# Reading a minibinder interface with a DinB-like protein

The target was a DinB-like domain-containing protein from Paenibacillus, and the binder was a 93-residue minibinder.

Target sequence: MSEAFLFGLIEKVRERTMEQVENVPDSQRDLVPTGFNNSLRWQLGHIITTADRIILGFAGMESKIPDSYVKLFGYGTKPADWQDEPPHWDTLILQLREQFHALQETLHDKLGEPVAVKDNFAKAETIGELVQLNMSHENLHLGMITAMVKVLNLNIQ

Starting binder sequence: SASSSSLINPLENGEKFEDRLIEAAIKEGKQPGKVLQTALDIHEALFFLLAGAKKTREELLAEFVKDVEKEFGKDIAAIVKNYNELFLKVLFN

The site centred on a target helix bearing His137, Leu140, His141, Met144 and Lys150, flanked by loops carrying Phe36, Asn37, Tyr75 and Phe121. The binder met it mainly through helices 1 and 2.

All structures and binding effects described here came from computation, not experiment. Each variant was made by mutating the working design, the best binder up to that point, and was compared with it.

## 1. Isoleucine 22 to leucine, leucine 50 to proline

Predicted affinity rose when isoleucine 22 became leucine and leucine 50 became proline. In binder helix 1, Ile22 had only grazed target Ala147, whereas Leu22 rested against target Lys150, whose long hydrocarbon stem can accommodate a nonpolar neighbour. Loop position 50 made no lasting target contact with either side chain, although proline can stiffen a loop. Either mutation could have helped, and both entered the working design.

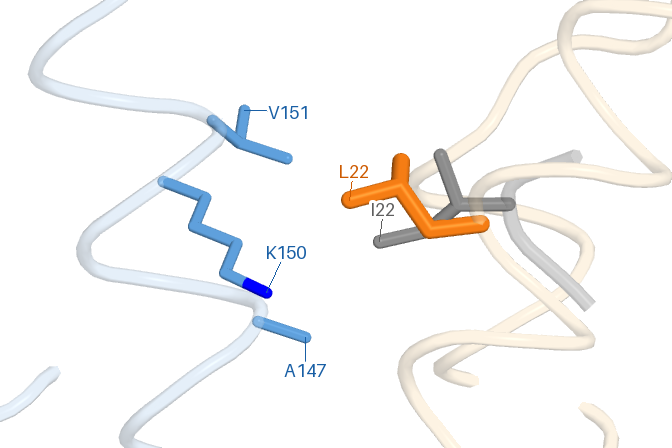
Isoleucine 22 to leucine beside target Ala147, Lys150 and Val151, with the old side chain gray, the new one orange and target residues blue. Only one of the repeated predictions is pictured each time, with dashes for its possible hydrogen bonds; the description keeps to bonds found in a majority of the models.

## 2. Glutamine 37 to histidine

Changing glutamine 37 to histidine was predicted to be neutral. From helix 2, the glutamine had lain against target Phe36 and Asn37 and hydrogen-bonded to Asn37 and Asn38. Histidine, also sizeable and polar, preserved the packing and a bond to Asn37, which may have been enough. The working design kept glutamine.

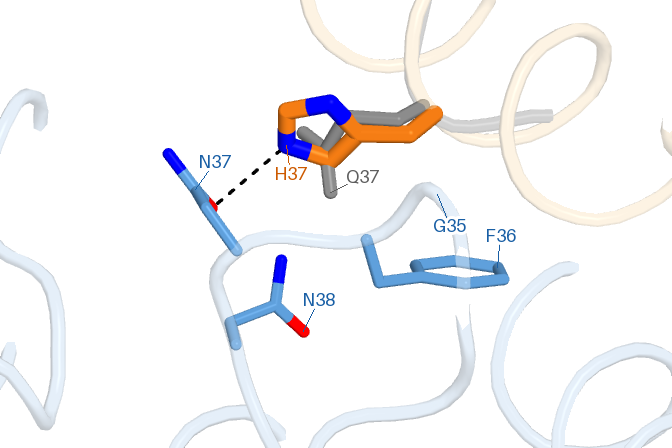
Glutamine 37 to histidine, with target Gly35, Phe36, Asn37 and Asn38.

## 3. Glycine 33 to methionine, phenylalanine 47 to glutamine

The modelled interface deteriorated sharply on mutating glycine 33 to methionine and phenylalanine 47 to glutamine, both in helix 2. Binder Phe47 had nestled among target Ile54, Phe121, Leu133 and His137, while binder Gly33 lay near the target's Phe36 loop. This variant could not be placed reliably on the target and was discarded. A polar amide may have suited the largely hydrophobic pocket poorly, or methionine may have crowded the loop.

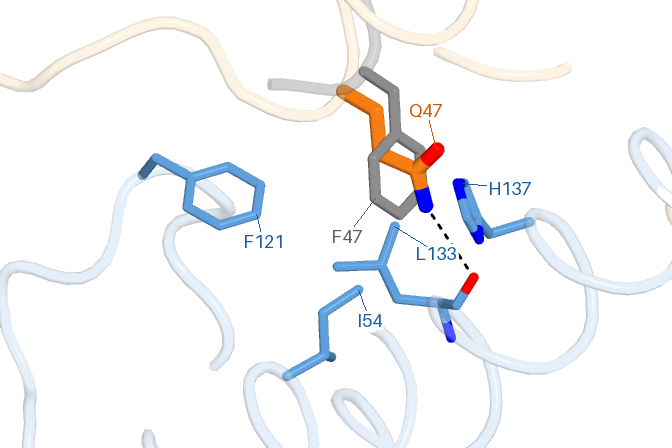
Phenylalanine 47 to glutamine, with target Ile54, Phe121, Leu133 and His137.

## 4. Leucine 36 to phenylalanine, arginine 57 to lysine

Together, leucine 36 to phenylalanine and arginine 57 to lysine were predicted to be deleterious. The new ring in helix 2 met the same target residues as leucine had: Phe36, Met144 and Ala147. In helix 3, lysine lost the arginine's hydrogen bond to the backbone of target Phe121, though binder Ala51 gained one there. Helix 1 also shed contacts. Added bulk or the missing arginine could have been responsible, and neither mutation was kept.

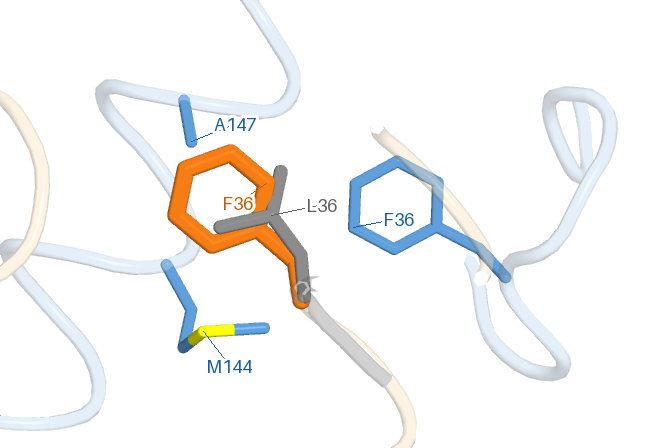
Binder leucine 36 to phenylalanine, with the target's Phe36, Met144 and Ala147.

## 5. Glutamine 37 to valine, alanine 45 to leucine

With glutamine 37 changed to valine and alanine 45 to leucine, predicted affinity fell steeply. Valine still touched target Phe36 but no longer engaged Asn37 or Asn38. Farther along helix 2, position 45 only brushed target Tyr75 before and after. Valine's short reach was a plausible cause, as was its low helix propensity, though the leucine could not be cleared. The pair was dropped.

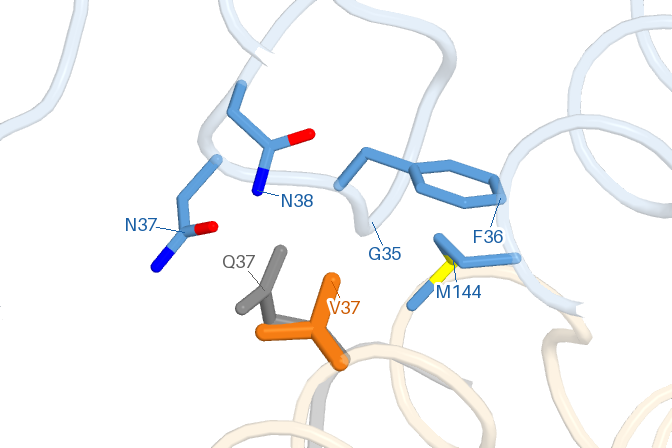
Glutamine 37 to valine, with target Phe36, Asn37, Asn38 and Met144.

## 6. Glutamine 31 to aspartate, glutamine 37 to serine

Mutating glutamine 31 to aspartate and glutamine 37 to serine was predicted to be strongly deleterious. In the binder loop before helix 2, aspartate gave up a hydrogen bond to the backbone of target Thr34. Serine bonded to the backbone of target Gly35 and touched Phe36, but fell short of Asn37. Binder Leu22 and Pro32 also lost their packing, suggesting that this whole end of the interface had loosened. Both glutamines stayed.

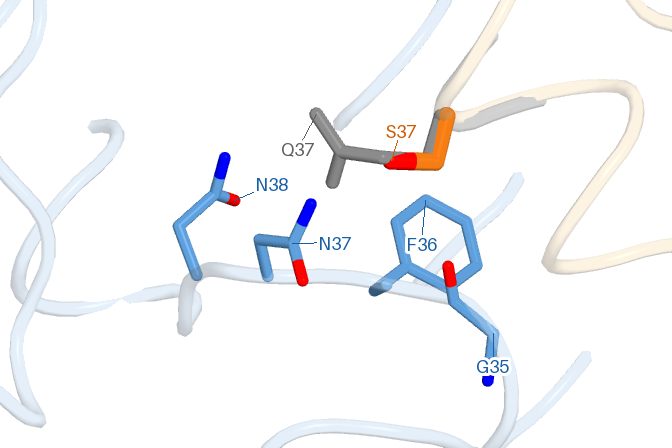
Glutamine 37 to serine, with target Gly35, Phe36, Asn37 and Asn38.

## 7. Leucine 22 to isoleucine, glutamine 37 to serine

Predicted affinity fell when leucine 22 reverted to isoleucine and glutamine 37 became serine. Isoleucine leaned on target Ala147 instead of Lys150, and serine retained only the contact with target Phe36. The variant was set aside. A small residue at position 37 had again accompanied a decline, pointing to a need for reach, although a second mutation was present each time.

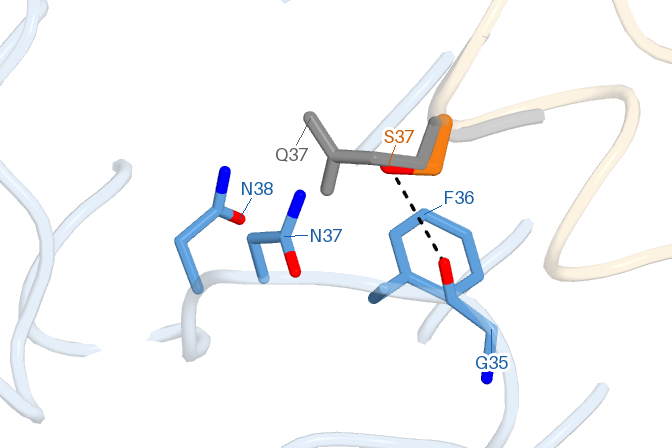
Glutamine 37 to serine beside the target loop from Gly35 to Asn38.

## 8. Tyrosine 83 to leucine

Tyrosine 83 to leucine left predicted affinity about level. The tyrosine had extended from helix 4 onto target Leu140, which the shorter leucine scarcely reached. Binder helix 1 gained some contacts and lost others. The ring seemed dispensable, perhaps because binder Phe17 and His43 also covered Leu140. The working design was unchanged.

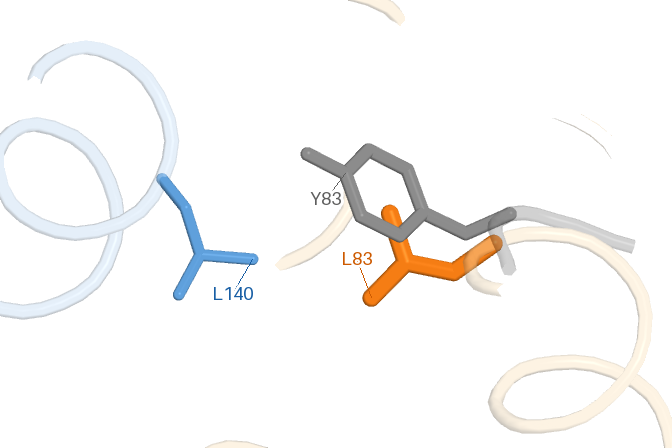
Tyrosine 83 to leucine, with target Leu140.

## 9. Aspartate 19 to glutamate, leucine 40 to histidine

The combination of aspartate 19 to glutamate and leucine 40 to histidine was predicted to be neutral. The longer acid in helix 1 maintained the salt bridge to target Lys150. In helix 2, histidine kept leucine's contacts with target His141 and Met144 and added Leu140, while binder Gln37 lost its bond to target Asn38. Each replacement apparently did much the same job as its predecessor, and neither was adopted.

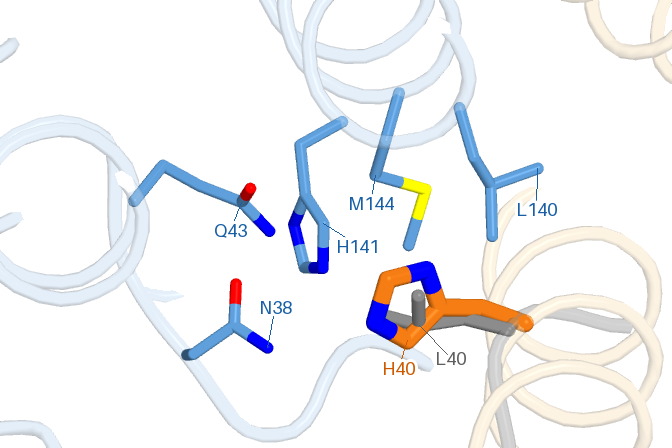
Leucine 40 to histidine, with target Asn38, Leu140, His141 and Met144.

## 10. Lysine 34 to serine, glutamate 44 to valine

A large fall in predicted affinity followed lysine 34 to serine and glutamate 44 to valine, both in helix 2. Position 34 hardly met the target in either form. Binder Glu44, however, had hydrogen-bonded to target His46, His137 and His141, and valine kept only the packing against target Tyr75. Leaving these histidines without their carboxylate partner was the likelier cause. The variant was discarded.

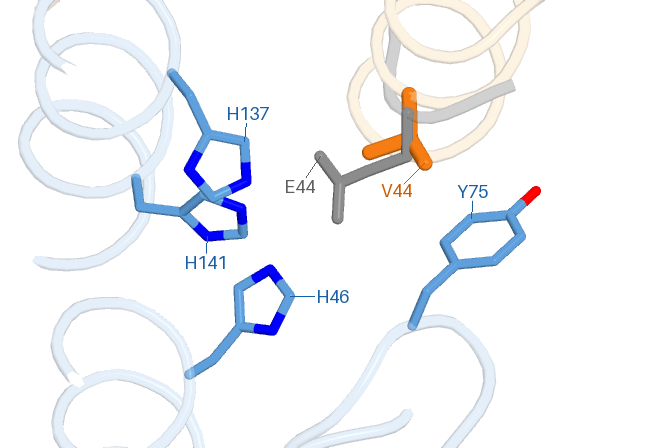
Glutamate 44 to valine, with target His46, Tyr75, His137 and His141.

## 11. Glutamate 18 to phenylalanine, leucine 40 to isoleucine

The modelled interface improved with glutamate 18 to phenylalanine and leucine 40 to isoleucine. In helix 1, the glutamate had lain against target Gly143 and Met144, a nonpolar surface offering little to a charge. Phenylalanine covered that surface and extended to Leu140. Isoleucine also reached target Leu140 while retaining His141 and Met144. Better hydrophobic coverage probably outweighed losses elsewhere, including the bond from binder Gln37 to target Asn38. Both mutations were carried forward, their separate shares unknown.

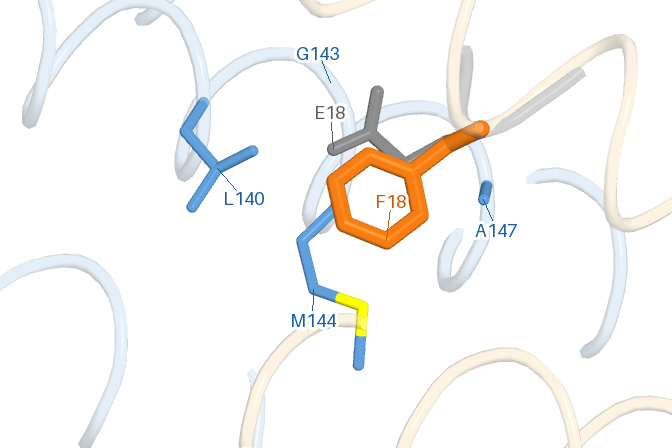
Glutamate 18 to phenylalanine, with target Leu140, Gly143, Met144 and Ala147.

## 12. Leucine 91 to methionine, phenylalanine 92 to leucine

Predicted affinity hardly moved on changing leucine 91 to methionine and phenylalanine 92 to leucine. At the end of helix 4, methionine settled against target Gln132, Leu133 and Ser136, where leucine had made only glancing contact. The adjoining loop position 92 touched target Ala122 either way. Extra contact thus brought no evident net gain, and the pair was not retained.

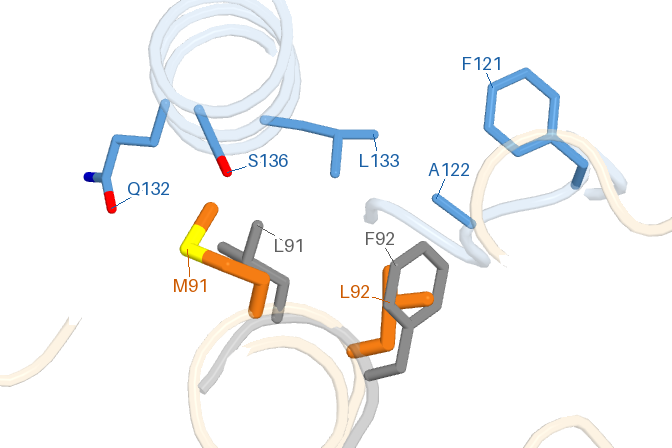
Leucine 91 to methionine and phenylalanine 92 to leucine, with target Ala122, Gln132, Leu133 and Ser136.

## 13. Glutamine 31 to lysine, leucine 36 to isoleucine

Glutamine 31 to lysine with leucine 36 to isoleucine made the modelled interface deteriorate. Lysine lost the glutamine's hydrogen bonds to the backbones of target Thr34 and Gln157 and found no stable partner. Isoleucine still met target Phe36 and Met144, but its branch close to the backbone may have fitted less well. The effects could not be separated, and both mutations were dropped.

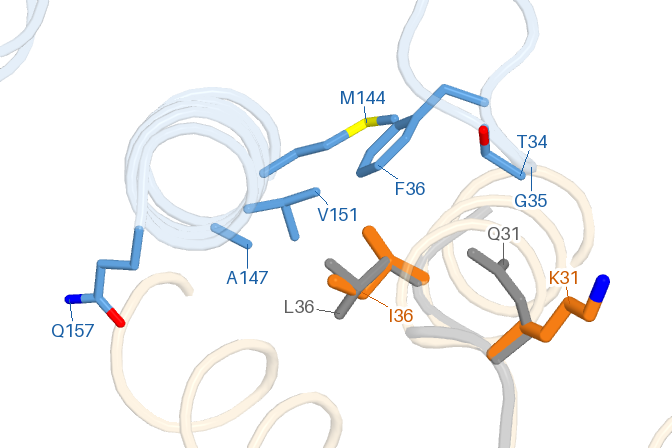
Leucine 36 to isoleucine and glutamine 31 to lysine, with target Thr34, Phe36, Met144 and Gln157.

## 14. Tyrosine 83 to arginine

Mutating tyrosine 83 to arginine was predicted to be neutral. Arginine only skimmed target Leu140, where the ring had rested, and the backbone of binder Pro10 lost a hydrogen bond to target Asn139. Tolerance of both leucine and a charged residue suggested that position 83 contributed little. Tyrosine remained.

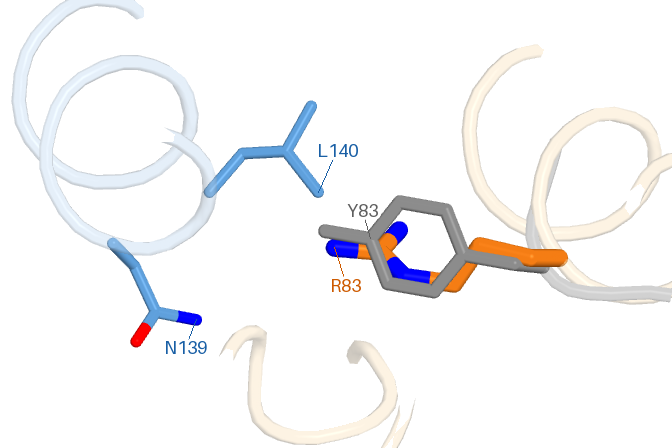
Tyrosine 83 to arginine, with target Asn139 and Leu140.

## 15. Glutamine 37 to phenylalanine, tyrosine 83 to serine

With glutamine 37 changed to phenylalanine and tyrosine 83 to serine, predicted affinity held roughly steady. Serine lost touch with target Leu140. The phenylalanine ring could not hydrogen-bond to the backbone of target Asn37, yet it still lay against that residue and Phe36. Alongside the histidine, valine and serine variants, this implied that size mattered more than polarity at position 37. Neither mutation was taken up.

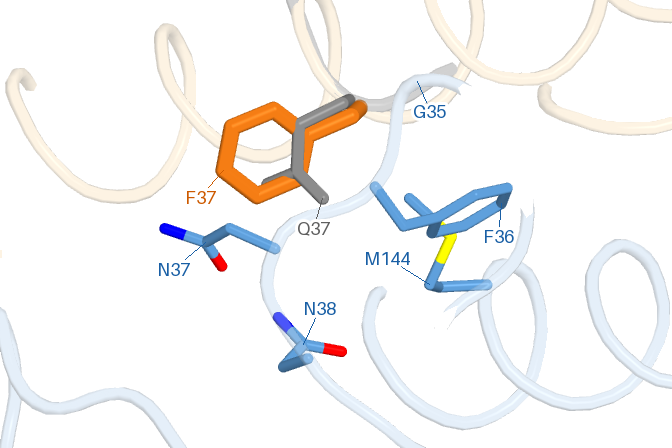
Glutamine 37 to phenylalanine, with target Phe36, Asn37, Asn38 and Met144.

## 16. Glutamate 44 to arginine, phenylalanine 48 to alanine

Predicted affinity fell after glutamate 44 became arginine and phenylalanine 48 became alanine. Arginine, a hydrogen-bond donor replacing an acceptor, stayed against target Tyr75 but made no bonds to the histidines. One turn along helix 2, alanine gave up the ring's packing with target Thr50, Tyr75, Phe121 and His137, leaving only a faint touch on Phe121. Either loss could have explained the decline, and the variant was rejected.

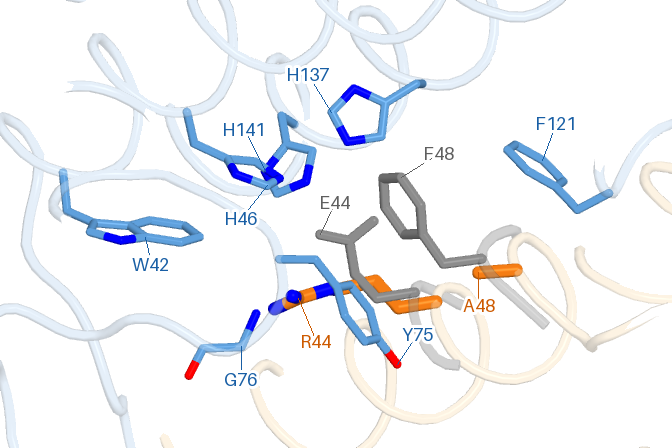
Glutamate 44 to arginine and phenylalanine 48 to alanine, with target His46, Tyr75, Phe121, His137 and His141.

## 17. Glutamine 31 to asparagine, leucine 49 to arginine

The loop mutations glutamine 31 to asparagine and leucine 49 to arginine were together predicted to be neutral. The shorter amide lost the bonds to the backbones of target Thr34 and Gln157, while position 49 remained at the fringe of target Phe121. Those bonds therefore seemed expendable, so their loss alone was unlikely to explain variants 6 and 13. The working design stayed as it was.

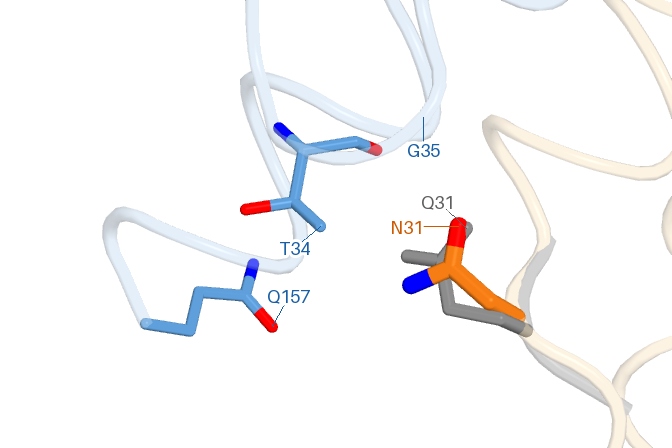
Glutamine 31 to asparagine, with target Thr34, Gly35 and Gln157.

## 18. Proline 10 to leucine

Proline 10 to leucine was predicted to be beneficial. In helix 1, proline had contacted target Val13, Met135 and Asn139, whereas leucine merely grazed Ser136, so local contacts did not explain the gain. Elsewhere, the backbones of binder Ser1 and Ala2 formed hydrogen bonds to target Glu129 and Gln132, respectively, and binder Ser4 met target Phe5. Removing a helix-disrupting proline may have let the binder's N-terminus settle against the target. The mutation was kept.

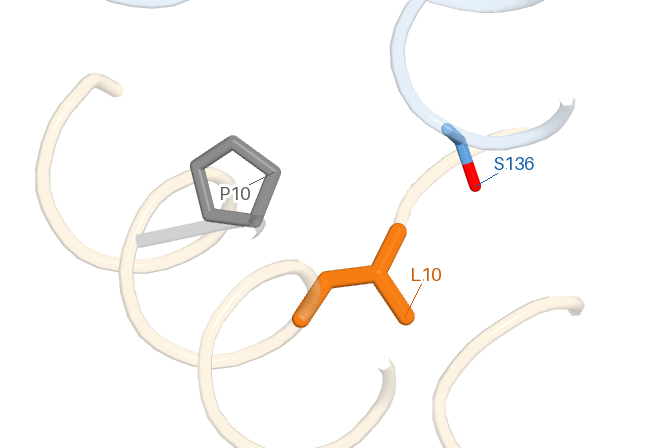
Proline 10 to leucine near target Ser136, with the previous binder superimposed on the new pose.

## The resulting design

Variant 18 was the best overall, with predicted affinity far above that of the start. It combined proline 10 to leucine, glutamate 18 to phenylalanine, isoleucine 22 to leucine, leucine 40 to isoleucine and leucine 50 to proline.

Final binder sequence: SASSSSLINLLENGEKFFDRLLEAAIKEGKQPGKVLQTAIDIHEALFFLPAGAKKTREELLAEFVKDVEKEFGKDIAAIVKNYNELFLKVLFN

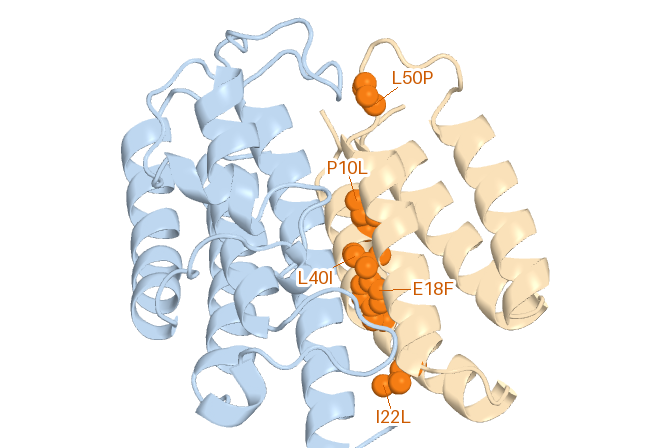
The final complex, with the target pale blue, the binder pale orange and side chains that differ from the start as orange spheres.

## What this target wants from a binder

The predictions favored an interface anchored by binder helix 2, with glutamate at 44 facing the target's histidines and phenylalanines at 47 and 48 beside target Phe121. Position 37 did best with a side chain large enough to reach target Asn37, such as glutamine, histidine or phenylalanine.

Around this core, they favored nonpolar coverage of target Leu140 and Met144 by binder Phe18 and Ile40, with leucine retained at 36. Target Lys150 was met by binder Leu22 and an acid at 19, and leucine was preferred to proline at 10. Binder position 83 tolerated varied chemistry, while 91 and 92 accepted other hydrophobic residues.

The predictions argued against small residues at binder position 37, losing the carboxylate at 44, removing the rings at 47 or 48, and reshaping Leu36. They also cautioned against a charge at 31 or replacing Arg57. Each of these warnings came from paired mutations, so the recurring patterns at 37 and 44 had the firmest support.